# A helical minibinder against a loop and helices of ATP10 protein

A methionine lies in a loop of the ATP10 protein from Bacteroidota, just beyond a nonpolar run of leucine, isoleucine and proline. That loop, the end of the chain and nearby helices bearing charged side chains formed the site for a 73-residue minibinder.

Target sequence: MKRLSLTLAALFIVINISNAQVGDSFPEMTGTSLTDDEITVPSATQDKMTLIGIAFSKKAEDDLKTWFQPVWERFIREADPNALIPEMKPDVNVVFIPMFTGLKRGASGSALRKMQKDVDEKLHPHVIVYSGKMGDYEDQLNMTEKDQPYFFVVNKKGEIIYATAGRSSMKKLNEVEELVTDY

Starting binder: MELSPEEFQEYLILLRENLRQYLKNLGTPEAESYKQKIQGMWASISEAQQKKFYREVNKIKYEFAAEQAAKNQ

Folding the sequences together gives this model.
């Protein structure tokens, strides 16, 4: 009998969910999508689980963008009918939120137009630009470092069940996928 | 058919072996036998285990792609 991989499957998901406001409600945020629609999370996305990414500096936006293609691949694109085996894509909402607060609020309009030109159209419904007050968001979401993005998984009740930060990685993407494909 | 947890872990080991060979042999006749093995394995298990199998397939594909990218650096 080959070495059992039981420790692999049991350990990697649960142990690594550590640096979050897990258990708290995700605060309402309203922004304008790159398709020019007004969207409020989590209320507009409670039909299923939601992956939410937030960035509020240029450096954080650059790192946020590292999630675009792998998130598209795993969570947004439709199933490929010619796949090796039938694809069982997660049924999850995805939202990326660049925030423009304080003195940067005046730049949100030009940033939205630039993103509409630079971001692939397939992602436009999934990027919403927030322009407004930071308010209590940093404390509520424990976003203590300005120069990295923050990612959350929010359940149908609007509760945070996972949080991570920084650039995308296979580990983080696997953790998110495990959470959103569980029933 | 629902495999025991032990049987399913053996299944995932076998999947990794066959899927990596499939990916290495894309575009050759050998790939077809690995493909058919993988498809047969997927078809023979319960829906719940099919979901776990599917996630493992994707994980292995992503790992393989990263390995190939590193070799081309």
């Amino acid at each position: 009998m080959k070495r059992l991989s039981l420790t692999l499957a049991a350990l990697f998901i649960v142990i690594n969910i550590s640096n979050a406001q897990v258990g708290d409600s995700f605060p309402e945020m309203t922004g304008t999508s790159l398709t020019d629609d007004e969207i409020t999370v989590p209320s507009a996305t409670q039909d299923k689980m939601t992956l939410i990414g937030i960035a509020f500096s240029k450096k954080a936006e650059d790192d946020l963008k590292t999630w675009f293609q792998p998130v598209w691949e795993r969570f947004i694109r439709e199933a490929d009918p010619n796949a090796l085996i039938p694809e069982m894509k997660p049924d999850v909402n995805v939202v990326f939120i660049p925030m423009f607060t304080g003195l940067k609020r005046g730049a949100s309009g030009s940033a939205l137009r630039k993103m509409q030109k630079d971001v692939d159209e397939k992602l436009h419904p999934h990027v919403i630009v927030y322009s407004g007050k930071m308010g209590d968001y940093e404390d509520q979401l424990n976003m203590t470092e300005k120069d990295q993005p923050y990612f959350f998984v929010v359940n149908k009740k609007g509760e945070i069940i996972y949080a991570t930060a920084g650039r995308s990685s296979m580990k983080k993407l696997n953790e998110v996928e495990e959470l959103v494909t569980d029933y | 058919m629902e495999l025991s947890p032990e049987e399913f872990q053996e299944y995932l080991i076998l999947l990794r072996e066959n899927l990596r060979q499939y990916l290495k042999n894309l575009g050759t006749p050998e790939a077809e036998s690995y493909k058919q093995k993988i498809q047969g394995m997927w078809a023979s298990i319960s829906e719940a285990q099919q979901k776990k199998f599917y996630r493992e397939v994707n994980k292995i594909k992503y790992e393989f792609a990263a390995e190939q990218a590193a070799k081309n650096q």

Nothing was measured in the laboratory: every structure was computed, and every effect was judged from the predicted interface. Each round made substitutions in the template, the best design up to that point, and was compared with it.

## Round 1: I38M, W42V and A66Y

In the binder's second helix, Ile38 rested on target Leu84, and Trp42 covered target Ile85, Pro86 and Met88. Ala66, in the third helix, only grazed target Met170. Following I38M, W42V and A66Y, the complex was predicted to be far less stable.

No reliable binding arrangement emerged, and the template was kept. Shrinking tryptophan to valine may have removed much of the loop's nonpolar cover, although the other substitutions could share the blame.

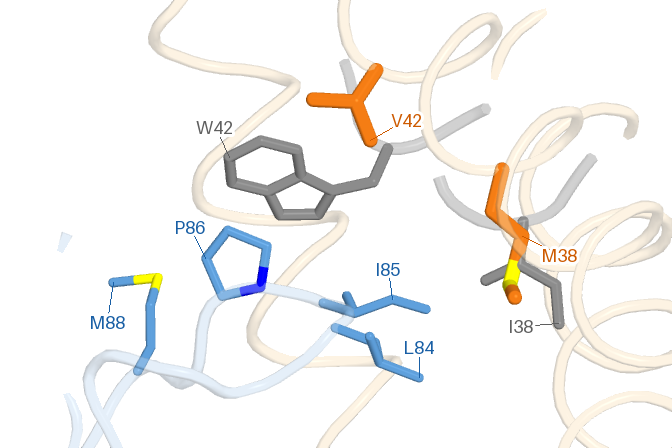
W42V and I38M beside target Leu84, Ile85, Pro86 and Met88, with old side chains gray, new ones orange and target residues blue. These views use one predicted model apiece and draw its polar contacts as dashes; the description keeps to bonds found in a majority of the models.

## Round 2: Y22F

Tyr22, in the binder's first helix, lay against target Leu84. Predicted affinity after Y22F, which removed its hydroxyl, was essentially unchanged.

Phenylalanine kept the contact, suggesting that the ring was what the leucine needed. The template retained tyrosine.

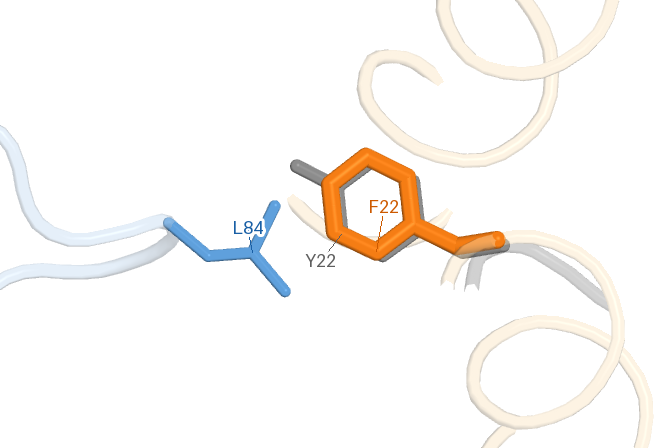
Y22F beside target Leu84.

## Round 3: I13Y, Q50I and Y54W

Binder Ile13, in the first helix, had no lasting target contact. In the third helix, Gln50 brushed target Met88, while Tyr54 lay across target Ile85, Glu87 and Met88. The model suggested that I13Y, Q50I and Y54W together hindered recognition.

Tyr13 stayed out of contact, Ile50 settled against Met88, and Trp54 added a hydrogen bond to the backbone of target Pro86. Binder Lys61 formed a salt bridge with target Glu87 but approached the like charge of target Arg77, and binder Gln39 stopped packing against Leu84. The larger ring may have shifted the fit, but no substitution was isolated, and none was kept.

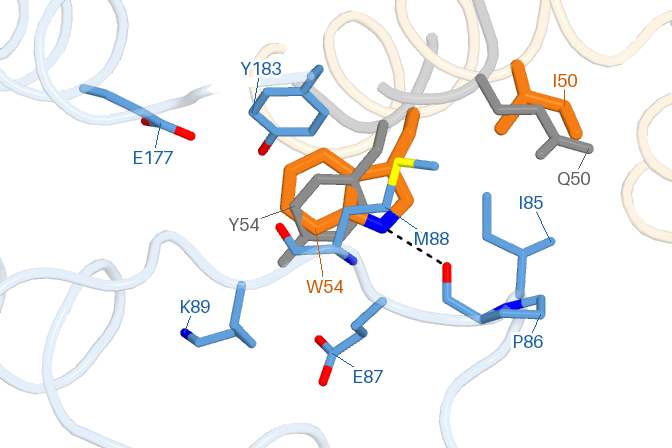
Y54W and Q50I with target Ile85 through Lys89, Glu177 and Tyr183.

## Round 4: K51E

Lys51, in the binder's third helix, touched target Met88 and Tyr183. K51E reversed its charge and, by prediction, probably left the binder holding about as tightly.

Glutamate kept the Met88 contact and lost Tyr183. A positive charge here seemed dispensable in this template, which stayed as it was.

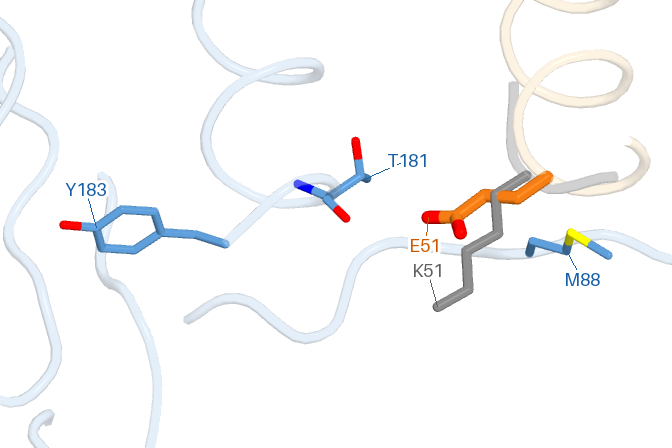
K51E with target Met88, Thr181 and Tyr183.

## Round 5: I45L, Y54W and R55K

Ile45 sat in a binder loop without steady target contact, and Tyr54 lay along the target loop. Binder Arg55 paired with target Glu178 and touched Thr181. Taken together, I45L, Y54W and R55K tended to worsen predicted binding.

Leu45 remained out of contact, Trp54 reached target Lys89, and Lys55 kept the salt bridge but lost Thr181. Tryptophan at position 54 had now appeared in two weaker predictions, though never alone. The set was discarded.

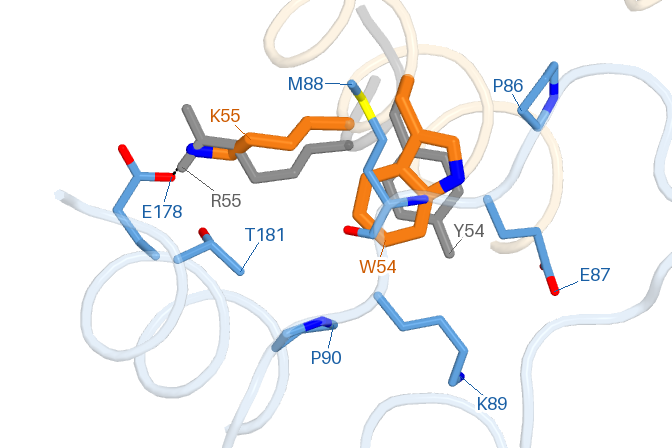
Y54W and R55K with target Pro86 through Pro90, Glu178 and Thr181.

## Round 6: N58L

Asn58, in the binder's third helix, made only glancing contact with target Glu177. Following N58L, the modelled complex was about equally stable.

Leucine leaned on target Arg74, while binder Tyr62 lost its own contact with that residue. One contact apparently replaced another, and the template kept asparagine.

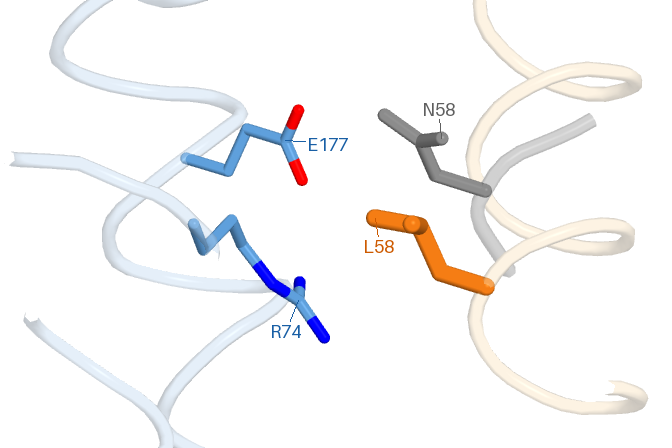
N58L with target Arg74 and Glu177.

## Round 7: W42F

Binder Trp42 covered target Ile85, Pro86 and Met88. With W42F, predicted affinity improved.

Phenylalanine touched the same residues, and binder Gln39 ceased to pack against target Leu84. These contacts did not explain the gain, though a smaller aromatic ring may have sat more comfortably on the nonpolar loop. The variant became the template.

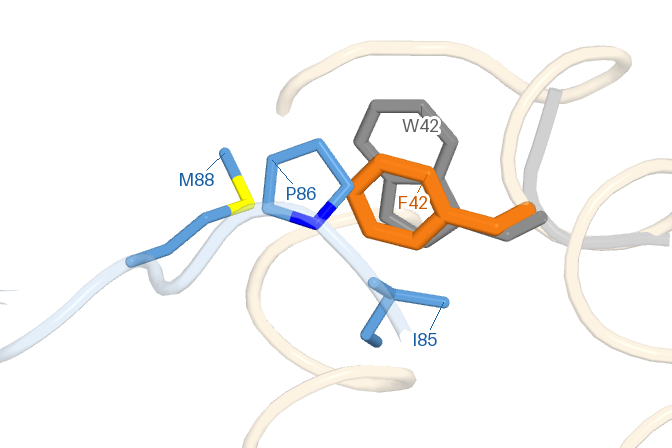
W42F against target Ile85, Pro86 and Met88.

## Round 8: Q50Y, N58E and E63M

Along the binder's third helix, Gln50 now rested on target Met88, Asn58 grazed target Glu177, and Glu63 touched target Met170. The model suggested that Q50Y, N58E and E63M severely hindered recognition.

It found no dependable placement for the binder. Tyrosine might have crowded the loop, or the new glutamate might have repelled Glu177, but the causes could not be separated. The template stood.

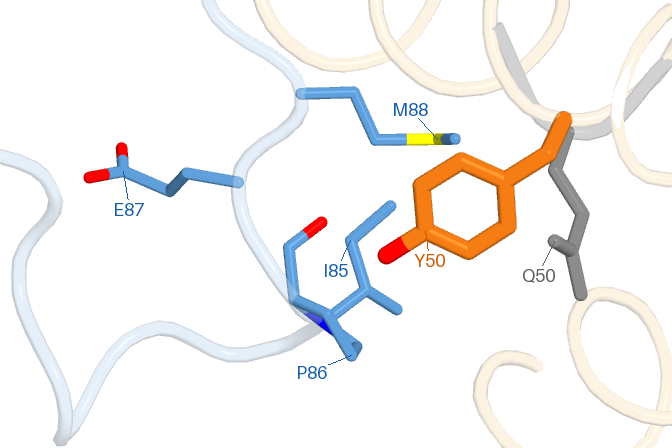
Q50Y near target Ile85 through Met88, with the variant laid onto the earlier design's pose.

## Round 9: F42W, I45L and K59R

Binder Phe42 covered the target loop, Ile45 made no steady contact, and Lys59 just reached target Asn174. F42W, I45L and K59R probably left the modelled binding about as tight.

Trp42 touched the same loop residues, while Arg59 lay against Asn174 and formed a salt bridge with target Glu178. Binder Tyr54 gained a hydrogen bond to the Met88 backbone but let go of target Lys89, and binder Gln50 and Arg55 lost packing on Met88 and Glu177, respectively. The new bridge may have offset the return to tryptophan. Nothing was carried forward.

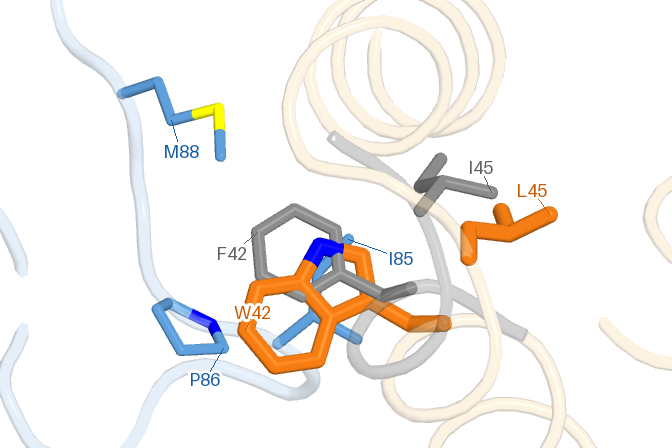
F42W and I45L, shown with target Ile85, Pro86 and Met88.

## Round 10: M41L

Met41, in the binder's second helix, had no persistent contact with the target. Exchanging it for leucine tended to leave predicted binding alone.

Leucine also stayed clear, as might be expected of a conservative change outside the interface. The template kept methionine.

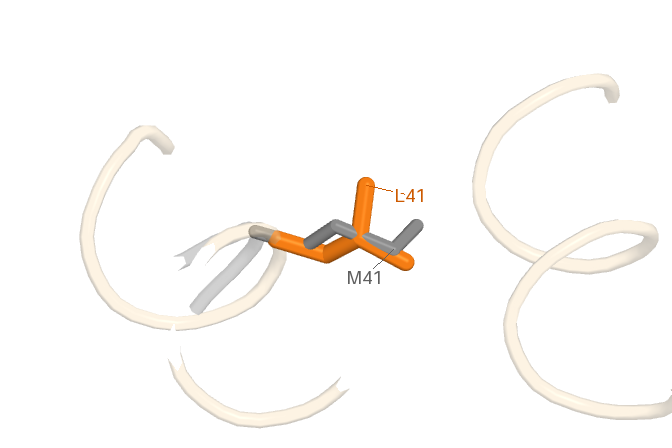
M41L, with no target residue close enough to be drawn.

## Round 11: A66I

Binder Ala66 had no steady target contact in this template. Following A66I, the computed complex was less stable.

Isoleucine gained no contact, and binder Tyr62 lost its hold on target Arg74. A bulkier residue one helical turn away may have disturbed Tyr62, though losing that contact had brought no net cost in round 6. Alanine was retained.

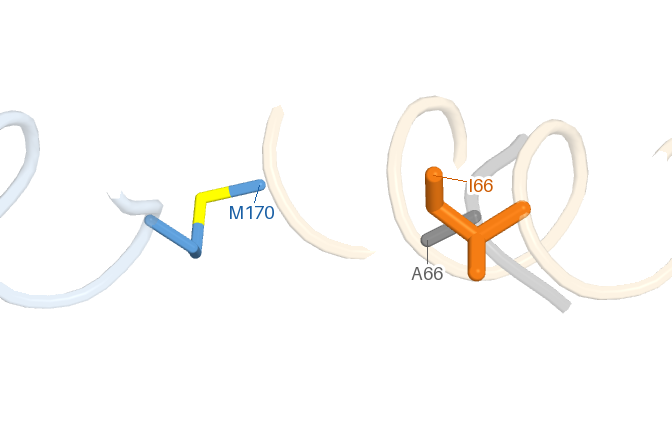
A66I near target Met170.

## Round 12: Y62R

Tyr62, in the binder's third helix, rested on target Arg74 and Met170. Affinity after Y62R was predicted to improve.

Arginine kept both contacts, despite bringing a positive charge close to Arg74. Its long chain could still lie against methionine, and the target's acidic residues nearby may have tempered the repulsion, but no new salt bridge accounted for the gain. This variant became the template.

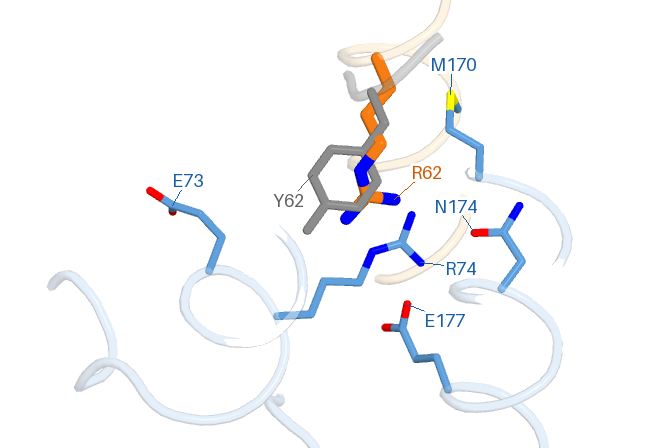
Y62R among target Glu73, Arg74, Met170, Asn174 and Glu177.

## Round 13: V57F

Val57, in the binder's third helix, touched target Ile85. The model suggested that V57F had little effect on recognition.

Phenylalanine reached target Leu84 as well, but binder Tyr54 lost contact with Ile85. The added bulk seemed only to redistribute the packing, and valine stayed.

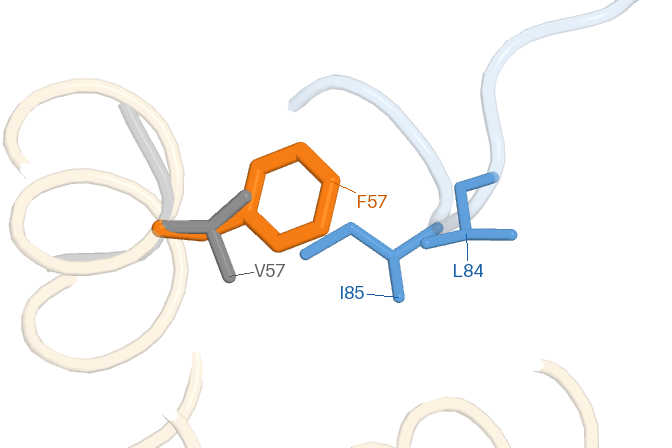
V57F beside target Leu84 and Ile85.

## Round 14: R55S

By now, binder Arg55 lay against target Glu177 and Glu178 and formed salt bridges with both. It also hydrogen-bonded to target Tyr183 and the backbone of Asn174. R55S probably left the binder holding less tightly, according to the prediction.

Serine scarcely reached Glu177, and binder Lys51 lost contact with target Thr181. A short, neutral side chain presumably could not replace the network around arginine, which was kept.

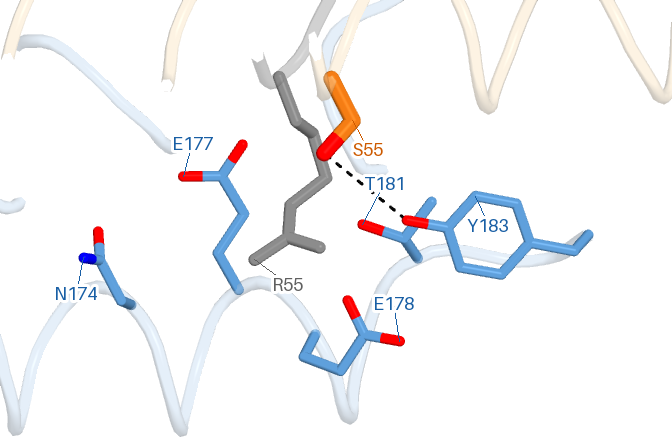
R55S with target Asn174, Glu177, Glu178, Thr181 and Tyr183.

## Round 15: G40S, A48R and K52R

Gly40, in the binder's second helix, had no steady target contact. In the third helix, Ala48 skimmed target Tyr183 and Lys52 rested on it. As a group, G40S, A48R and K52R tended to improve predicted binding.

Ser40 remained out of contact. Both arginines lay against Tyr183, and Arg52 added a salt bridge with target Glu178. Long, positive side chains plausibly suited this aromatic and acidic corner, though no single substitution could be credited. All three entered the template.

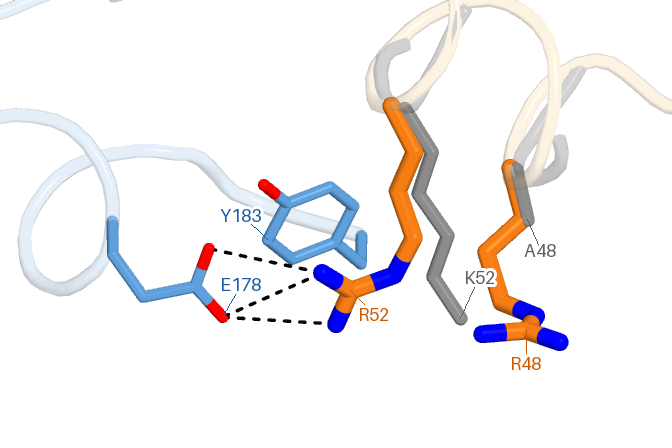
K52R and A48R with target Glu178 and Tyr183.

## Round 16: Y54M

Binder Tyr54 stretched across target Ile85, Glu87, Met88 and Lys89. Following Y54M, the modelled complex was much less stable.

No trustworthy bound structure was obtained. A flexible nonpolar chain apparently could not stand in for the broad ring, and the tryptophan variants had hinted that size alone was insufficient. Tyrosine stayed.

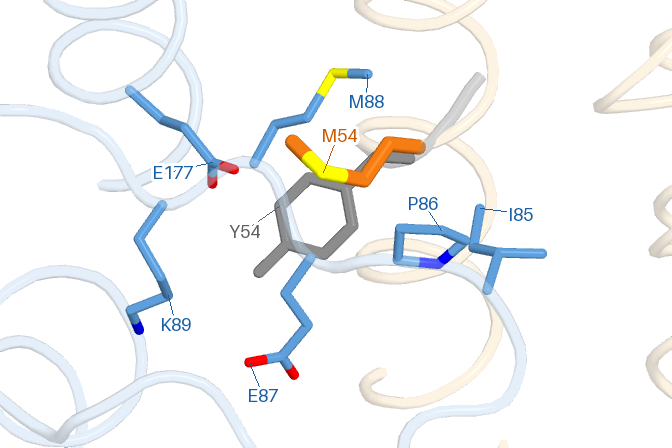
Y54M with target Ile85 through Lys89 and Glu177.

## Round 17: R55K

Binder Arg55 still linked target Asn174, Glu177, Glu178 and Tyr183. Predicted affinity after R55K, which preserved the charge, was reduced.

Lysine kept the Glu178 bridge, touched Tyr183 and hydrogen-bonded to its backbone, but lost Glu177 and Asn174. Binder Tyr54 gained contacts with Tyr183 and the Met88 backbone, while binder Arg48, Gln50 and Lys51 lost interactions with target Tyr183, Met88 and Asp182, respectively. Arginine's branched guanidinium group probably mattered because it could engage several partners at once. The template was unchanged.

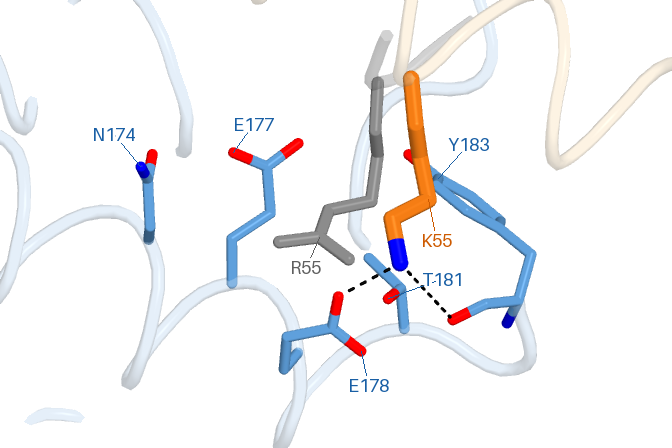
R55K with target Asn174, Glu177, Glu178, Thr181 and Tyr183.

## Round 18: K51M, R55N and R62Y

Binder Lys51 touched target Met88 and Thr181 through Tyr183, hydrogen-bonding to the Asp182 backbone. Binder Arg55 held its polar network, and Arg62 lay on target Met170 near Arg74. The model suggested that K51M, R55N and R62Y greatly hindered recognition.

Met51 lost Asp182, Asn55 made only faint contacts, and binder Arg48 and Arg52 lost their target partners. Packing by Tyr62 on Arg74 and Met170, and by binder Glu63 on Met170, did not compensate. Replacing Arg55 and restoring Tyr62 both ran against earlier single-substitution results, so each probably contributed. The set was discarded.

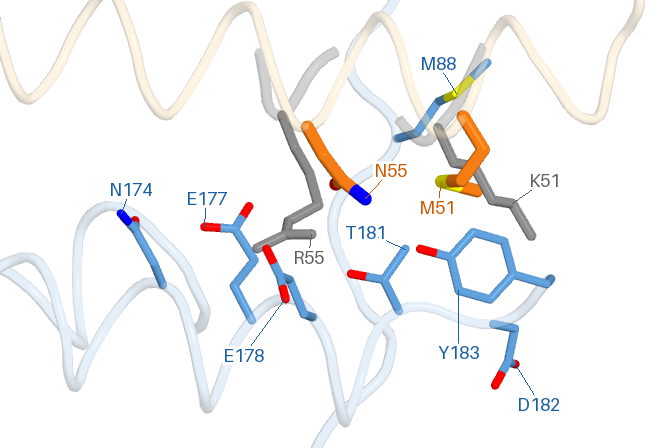
K51M and R55N with target Met88, Asn174, Glu177, Glu178 and Thr181 through Tyr183.

## The resulting design

The best design was the template from round 15, carrying G40S, W42F, A48R, K52R and Y62R. Its interface was modelled with confidence, and it was predicted to bind far better than the starting binder.

Final binder: MELSPEEFQEYLILLRENLRQYLKNLGTPEAESYKQKIQSMFASISERQQKRFYREVNKIKREFAAEQAAKNQ

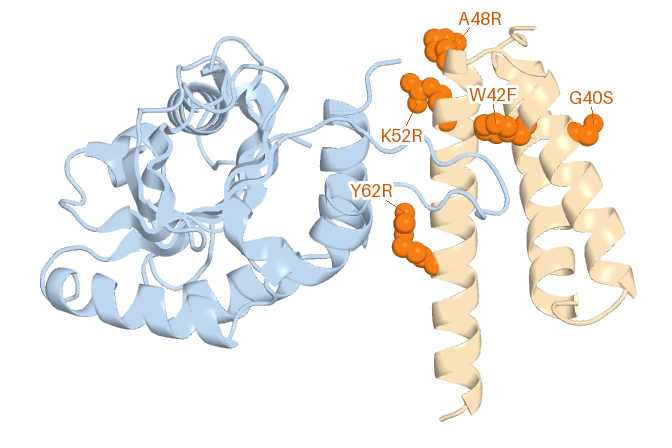
The final complex, with the target pale blue, the binder pale orange and side chains that differ from the start as orange spheres.

## What the target wanted from a binder

The predictions favored a largely nonpolar cradle for the target loop. Binder Tyr22, Lys35 and Ile38 met target Leu84, whose backbone hydrogen-bonded to binder Gln39, while binder Phe53 and Val57 met Ile85. Aromatic rings at binder positions 42 and 54 covered the loop through Met88, with phenylalanine preferred at 42 and tyrosine at 54.

Around target Glu177, Glu178 and Tyr183, the predictions favored long, positive side chains. Arginine at binder position 55 had the clearest support, while those at 48 and 52 were supported only as part of a group. Arginine was also preferred to tyrosine at 62, against target Met170.

The predictions argued against giving up the ring at binder position 54, replacing Arg55 even with lysine, or placing isoleucine at 66. Valine at 42 and tryptophan at 54 were suspect, though tested only in combination. Added bulk at 57 or 58 brought no predicted benefit, apparently because each new contact displaced a neighbor's.